# Exploring a nanobody's interface with a bacterial transcriptional regulator

The starting design was a nanobody set against a largely helical face of its target, the C-terminal region of a bacterial transcriptional regulatory protein. All structures were generated by models, and their binding effects were predicted rather than measured.

Target sequence: MNYSVDYQPEPEISINDLIICPCYRSVYLSDQHVSLTTKEFDLLYFLARHPGWALTKEQIYEAVWGEDSFGSCHTVENTIYRLRKKIEKNASSPEFIHTLIGYGYKFVAA

Starting nanobody, numbered sequentially: QVQLVETGGGLVQPGGSLRLSCTASGFNGDLNVMTWYRQAPGKQRELVAVIFVAENYPNYTDSVRGRFTISRDNTKNMVYLQMNSLKPEDTAVYYCNVNINTSWGQGTQVTVSS

In silico complex, binder last:
């Protein structure tokens, strides 16, 4: 007999003081809500689902902007810039989203 | 309303094999990224394997590299996970996901036990 909750709530991702709640598309930093655009949330969530994985700008672009966008890696760079301003205490020395020069980005490993 | 249906799980002895399947429907656009995750009791859901359509090249978490193979069927919107040389620590509910979808299916139970 199936006794478990048949629907499993989308698990939140928690790293230090950053909390990502996919069900509500909500992000909290130090218990305060962070207002993200749709693409900022999608990018953050995509990176956070791959903690410690080196992802190229092209891979990130495909995952977040994918099928309907004719864009460039500058779109990824600009979105990372805006996202860091919102979730990093010091965007020049980021805690969560690390730049891999000449390659792309990596989210902090748990 | 994306729908994900995982099948192919079961009970298997150590060293055995299983092939998991995932059917994705109800999404707009093309599949760009296909991912398998797993969740053991009391643990967080973890990434197992990913494949990006443009590169058509898979990547894996270290604990399954060389044993698991992710693949896809473009014509059927199907994602597969071939699991060989199964170990007790592979016991978990396995989930697939596609693109940046925040909904999940019910998963398929894989139990590896002697």
């Amino acid at each position: 007999m199936n006794y478990s909750v048949d629907y499993q709530p989308e698990p939140e991702i928690s790293i230090n003081d950053l909390i990502i709640c996919p069900c509500y598309r909500s992000v909290y930093l130090s218990d305060q809500h962070v207002s993200l655009t749709t693409k900022e949330f999608d990018l953050l969530y995509f990176l956070a689902r791959h903690p410690g994985w080196a992802l190229t700008k092209e891979q990130i672009y495909e995952a977040v902007w994918g099928e309907d966008s004719f864009g460039s890696c500058h779109t990824v760079e600009n979105t990372i810039y805006r996202l860091r301003k919102k979730i990093e205490k010091n965007a020049s020395s980021p805690e969560f989203i690390h730049t891999l020069i000449g390659y792309g980005y990596k989210f902090v490993a748990a | 309303q994306v729908q994900l249906v995982e099948t192919g799980g079961g009970l298997v002895q150590p060293g055995g094999s299983l092939r998991l399947s995932c059917t994705a429907s109800g999404f707009n656009g093309d599949l760009n990224v296909m991912t398998w995750y797993r969740q053991a009791p009391g643990k967080q859901r973890e990434l197992v394997a990913v494949i990006f359509v443009a590169e058509n090249y898979p990547n894996y978490t270290d604990s399954v590299r060389g044993r698991f193979t992710i693949s896809r069927d473009n014509t059927k919107n199907m994602v597969y996970l071939q699991m060989n040389s199964l170990k007790p620590e592979d016991t978990a509910v396995y989930y697939c996901n596609v693109n940046i979808n925040t909904s999940w299916g019910q998963g398929t139970q894989v139990t590896v036990s002697s």

In CDR3, Ile100 lay against target Asp42, Phe46, Ala63 and Val64. CDR1 and CDR2 met the target helix bearing Gln59 and Glu62, while the framework reached target Glu10, Arg49, His50 and Trp53. Each candidate below carried replacements in the parent, the best nanobody up to that point.

## The loops around target Phe46 and Ala63

The replacement p.Ile100Tyr changed the side chain resting on target Phe46 and its neighbours. It was predicted to impair binding greatly. The candidate could not be placed reliably, perhaps because the ring fitted poorly there.

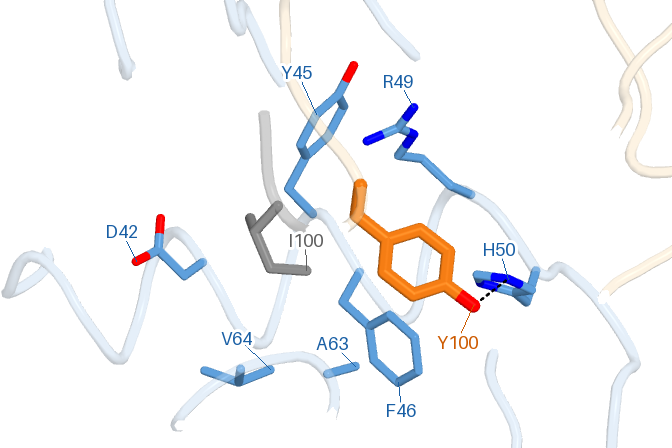
The p.Ile100Tyr site (old side chain gray, new orange) with target residues in blue, including Asp42, Phe46 and Val64. The close-ups each come from a single predicted structure, whose polar contacts are dashed; the description keeps to bonds found in a majority of the models.

Next, p.Asn28Gln + p.Val53Ile + p.Glu55Ala + p.Ile100Asp changed the same isoleucine, along with Glu55, hydrogen-bonded to target Gln59; Val53, grazing target Glu62; and Asn28, which had no stable partner. The modelled interaction got much weaker, with no dependable pose. A charge beside target Asp42 and Phe46 may have contributed.

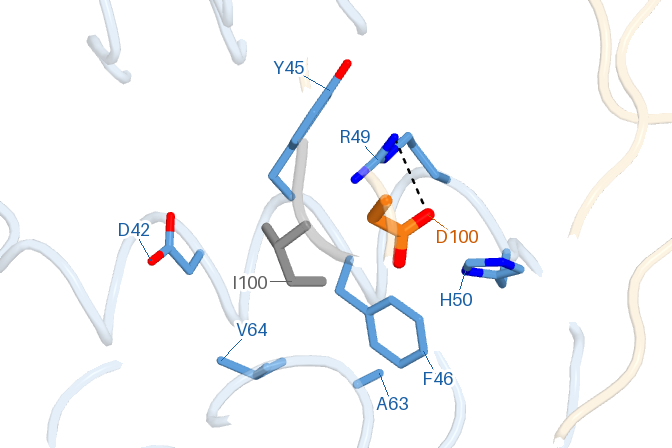
The p.Ile100Asp site with target Asp42, Phe46, Ala63 and Val64.

In p.Asn32Val + p.Phe52Ile + p.Val53Ile + p.Asn59Arg, the original Asn32 and Val53 had bordered target Glu62. Phe52 had covered target Phe46, Leu55 and Gln59, and Asn59 had met target Trp53. Expected affinity fell sharply, and the pose was too uncertain to show why.

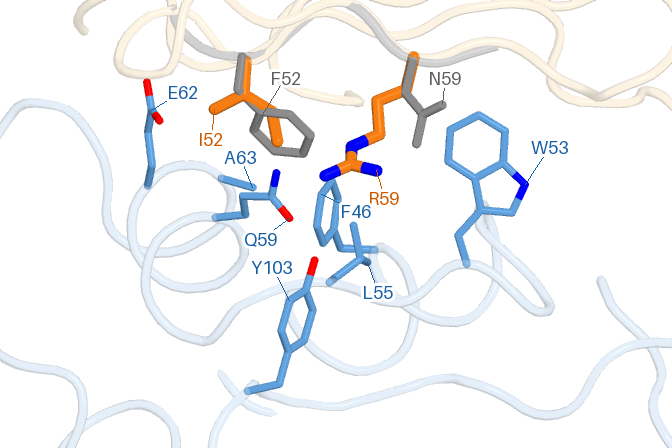
The p.Phe52Ile + p.Asn59Arg sites, overlaid on the parent's pose, with target Phe46, Trp53 and Gln59.

The candidate p.Asp30Tyr + p.Val33Gly + p.Asn97Ala + p.Ile100Val altered Val33 and Ile100, both against target Ala63, plus Asp30 and Asn97, which skimmed target Glu67 and Arg49 respectively. It was predicted to bind far more weakly. No clear pose emerged; trimming hydrophobic side chains may have removed useful packing.

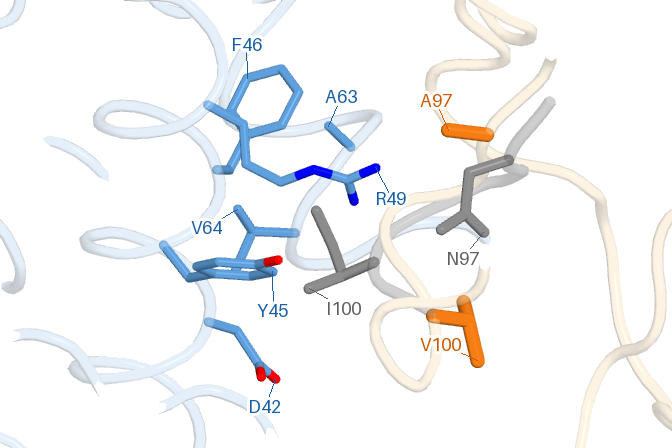
The p.Asn97Ala + p.Ile100Val sites with target Tyr45, Phe46 and Arg49.

## CDR2 and target Glu62

With the starting design still the parent, p.Ala54Arg replaced an alanine whose backbone hydrogen-bonded to target Glu62. This was predicted to improve binding. Arg54 lay along target Glu62 and Glu67 and hydrogen-bonded to the latter's backbone, suggesting that its reach and positive charge suited this acidic patch. The candidate became the parent.

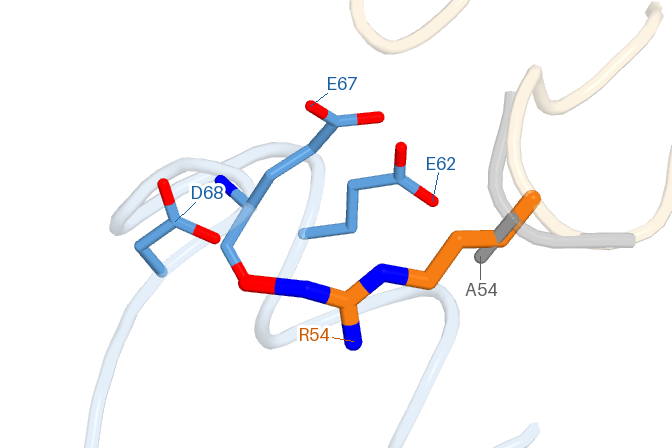
The p.Ala54Arg site with target Glu62, Glu67 and Asp68.

## The target helix around Tyr45 and its flanks

Before p.Glu55Leu + p.Asn97Trp + p.Ile100Leu + p.Thr102Pro, Glu55 bonded to target Gln59 and Asn97 only brushed target Arg49. Ile100 contacted target Asp42, Phe46 and Ala63, and Thr102 met target Tyr45. The modelled interaction got much stronger, and all four replacements were carried forward.

Trp97 spread across target Tyr45, Phe46, Arg49 and His50, while Leu100 covered target Asp42, Tyr45 and Phe46. Pro102 nestled against target Pro22 and Cys23 and paired backbones with target Glu10. Binder Leu55 lay on target Glu58 and Gln59, its backbone bonding to Glu62. Thr35 and Tyr37 gained hydrogen bonds to target His50 and the Arg49 backbone respectively, although Arg54 lost its bond to target Glu67. Broader hydrophobic burial and a stiffer CDR3 plausibly helped, but no single replacement could be credited.

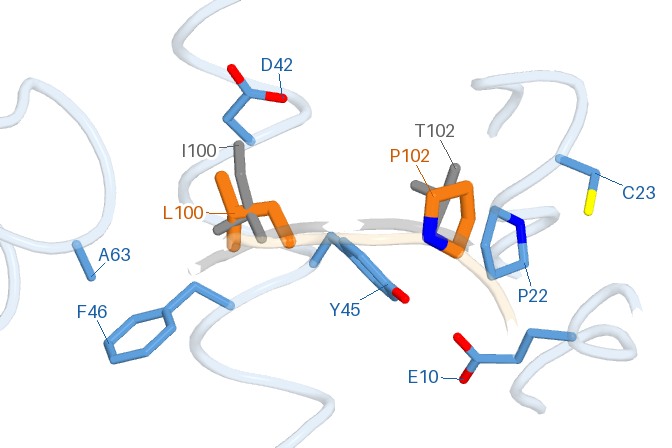
The p.Ile100Leu + p.Thr102Pro sites with target Glu10, Pro22, Tyr45 and Phe46.

The set p.Thr35Ser + p.Phe52Tyr + p.Leu100Val + p.Pro102Val changed Thr35 at target His50, Phe52 and Leu100 at target Phe46, and Pro102 at target Glu10. It was expected to reduce affinity severely. Without a trustworthy pose, the cause remained open.

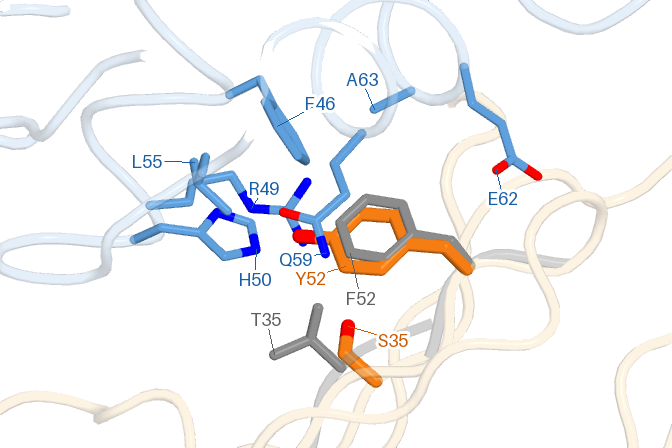
The p.Thr35Ser + p.Phe52Tyr sites with target Phe46, His50 and Gln59.

Alone, p.Leu100Val shortened the side chain touching target Asp42, Tyr45 and Phe46. Predicted binding diminished greatly. Val100 kept those partners, but Pro102 lost its backbone bond to target Glu10 and its contact with Cys23, while binder Trp104 gained a bond to that glutamate. The shorter, beta-branched valine may have shifted the loop.

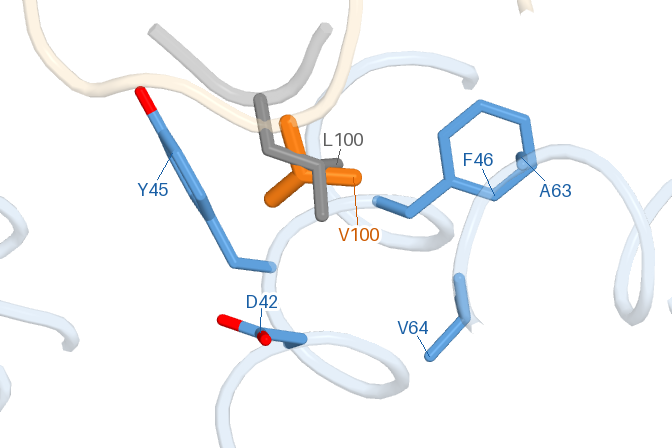
The p.Leu100Val site with target Asp42, Tyr45 and Phe46.

With p.Asn32Gly + p.Phe52Ala + p.Tyr57Phe + p.Leu100Glu, Phe52 and Leu100 were replaced beside target Phe46, together with Tyr57 on target Gln59 and Asn32, lightly touching target Glu62 and Gly66. The candidate was predicted to bind much more weakly. Its placement was unreliable; losing a ring and bringing an acid near target Asp42 were both plausible costs.

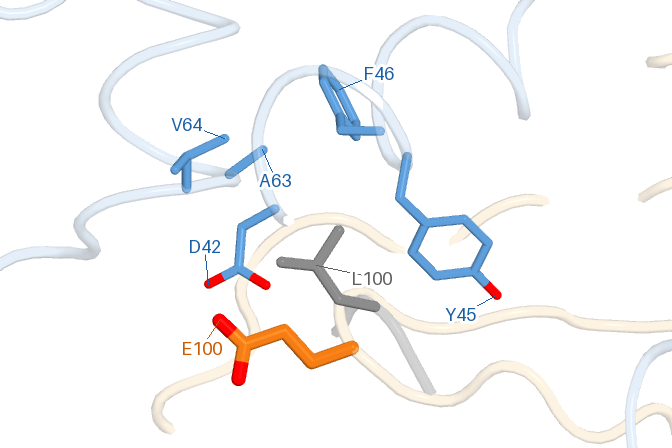
The p.Leu100Glu site, overlaid on the parent's pose, with target Asp42, Tyr45 and Phe46.

The replacement p.Thr35Tyr enlarged the residue hydrogen-bonded to target His50. The modelled interaction weakened sharply. Tyr35 touched target Phe46 and His50 without that bond, binder Val33 and Trp97 lost contact with target Phe46, and Tyr37 lost its bond to the target Arg49 backbone. The ring probably crowded its neighbours.

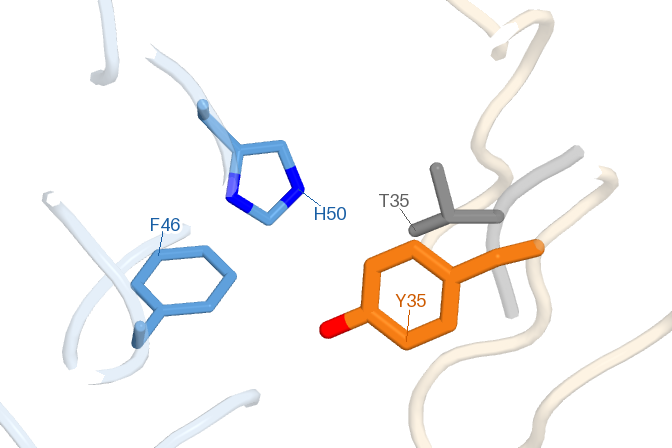
The p.Thr35Tyr site with target Phe46 and His50.

## CDR2 and CDR3, from target Gln59 to Tyr7

Binder Leu55 rested on target Glu58 and Gln59, its backbone bonded to Glu62, when p.Leu55Ile was tried. Expected affinity was essentially unchanged, and the parent stayed. Ile55 made the same contacts, so branching seemed unimportant here.

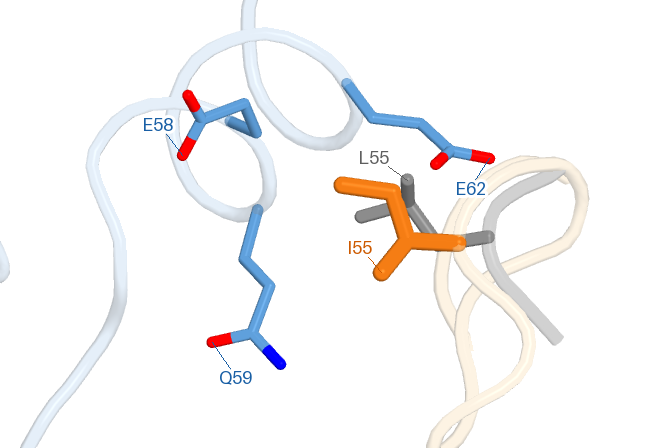
The p.Leu55Ile site with target Glu58, Gln59 and Glu62.

The combination p.Thr35His + p.Leu55Gln + p.Trp97Gln + p.Leu100Arg replaced Thr35 at target His50, Leu55 at target Glu58 and Gln59, and Trp97 and Leu100 over target Tyr45 and Phe46. It was predicted to impair binding heavily. His35 still bonded to target His50, Gln55 touched target Gln59, and Gln97 bonded to target Arg49. Arg100 formed a salt bridge with target Asp42 but approached the target's positive Lys39. The new polar contacts apparently could not make up for lost packing on the aromatic rings.

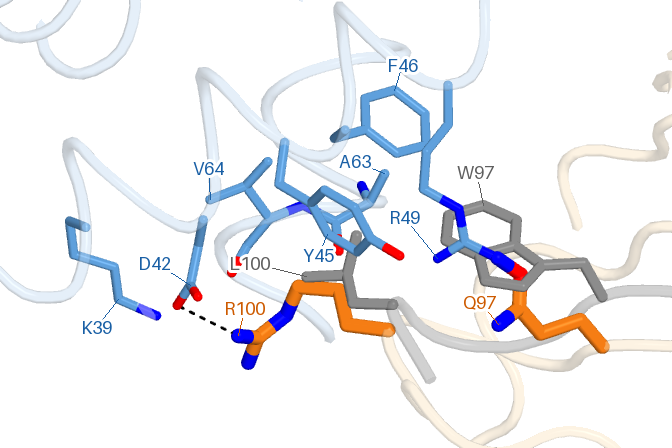
The p.Trp97Gln + p.Leu100Arg sites with target Lys39, Asp42, Phe46 and Arg49.

In p.Arg54Trp + p.Leu55Lys + p.Pro102Trp + p.Ser103Met, the old CDR2 pair had touched target Glu58, Gln59, Glu62 and Glu67, and the CDR3 pair target Tyr7, Glu10, Pro22 and Cys23. Weaker binding was predicted. Trp54 and Lys55 reached target Asp68, the lysine through a salt bridge, and Trp102 and Met103 reached target Pro9. However, Leu100 left target Tyr45, which may have outweighed these additions.

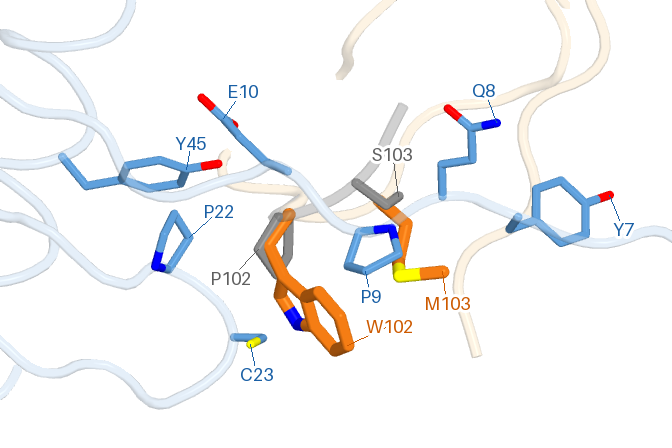
The p.Pro102Trp + p.Ser103Met sites with target Tyr7, Pro9, Glu10 and Pro22.

Then p.Tyr57Ile removed a ring leaning on target Gln59. Predicted binding held about level, leaving the parent in place. Ile57 had no persistent target contact, suggesting that the ring had contributed little.

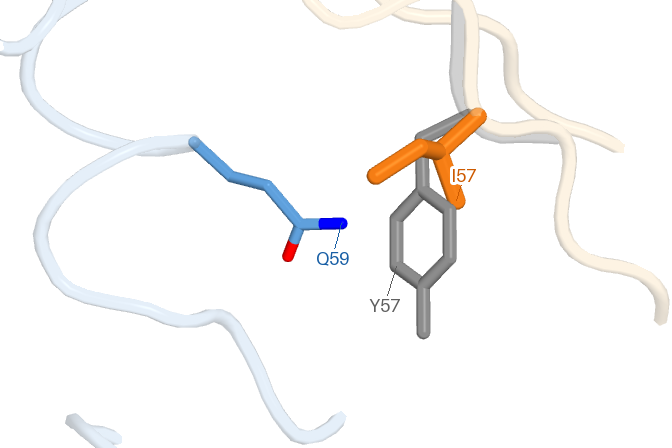
The p.Tyr57Ile site with target Gln59.

The replacement p.Leu55His revisited the leucine beside target Glu58, Gln59 and Glu62. The modelled interaction was about as strong, and the parent was kept. His55 touched target Glu58 and hydrogen-bonded to Glu62, perhaps offsetting the lost contact with Gln59.

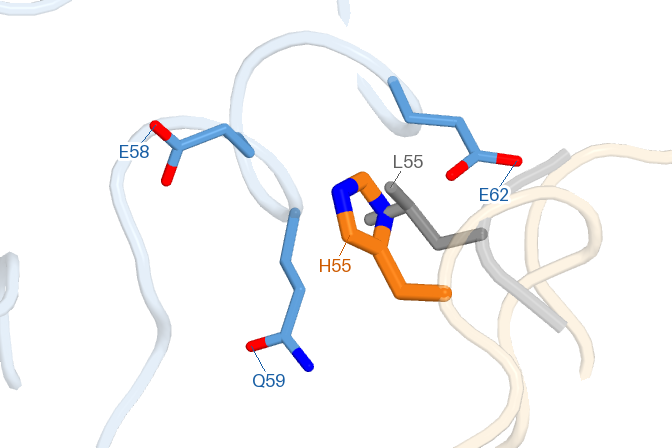
The p.Leu55His site with target Glu58, Gln59 and Glu62.

The candidate p.Phe52Ile + p.Arg54Lys + p.Asn59Asp + p.Ser103Glu changed residues whose target partners included Phe46, Glu67, Trp53 and Tyr7, respectively. A large drop in affinity was expected. Asp59 kept its partner, but Ile52 lost target Phe46, Lys54 lost target Glu67, and Glu103 only skimmed target Tyr7 through Glu10. Binder Val53 and Leu55 also lost backbone bonds to target Glu62, so the cost was probably shared.

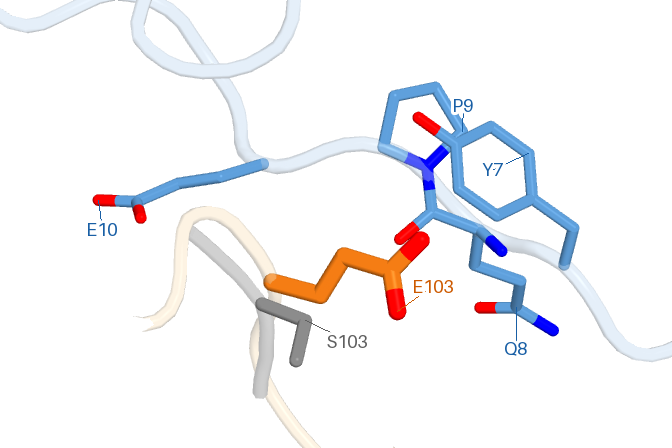
The p.Ser103Glu site with target Tyr7, Gln8, Pro9 and Glu10.

With p.Val53Lys, the affected residue held target Glu62 through its backbone. Predicted affinity hardly moved, and the replacement was not retained. Lys53 preserved that bond, which presumably depended little on the side chain.

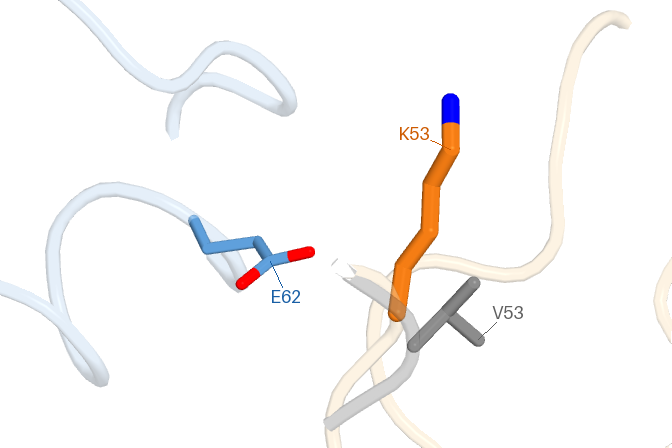
The p.Val53Lys site with target Glu62.

## The whole interface

The best design carried p.Ala54Arg + p.Glu55Leu + p.Asn97Trp + p.Ile100Leu + p.Thr102Pro. Its interface was modelled with confidence, and it was predicted to bind far more tightly than the starting design.

Final nanobody: QVQLVETGGGLVQPGGSLRLSCTASGFNGDLNVMTWYRQAPGKQRELVAVIFVRLNYPNYTDSVRGRFTISRDNTKNMVYLQMNSLKPEDTAVYYCWVNLNPSWGQGTQVTVSS

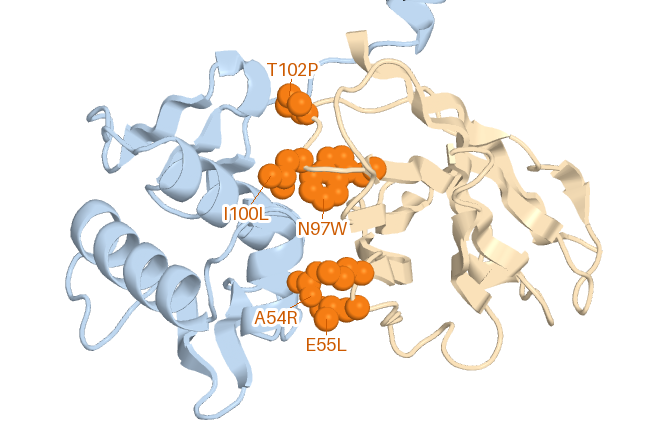
The final complex, with the target pale blue, the binder pale orange and side chains that differ from the start as orange spheres.

The predictions favored hydrophobic cover over the target's Tyr45 and Phe46 patch, supplied by binder Phe52, Trp97 and Leu100, with Pro102 pairing backbones with target Glu10. Among these binder positions, only 100 was tested alone, and leucine clearly beat valine. They also favored a small hydrogen-bonding threonine at binder position 35, facing target His50, and arginine at 54, reaching target Glu62 and Glu67.

Binder positions 53, 55 and 57 tolerated the single replacements tried. The predictions disfavored tyrosine at binder positions 35 and 100, as well as combinations that put a charge at 100 or removed the rings at 52 or 97, even when new polar contacts formed.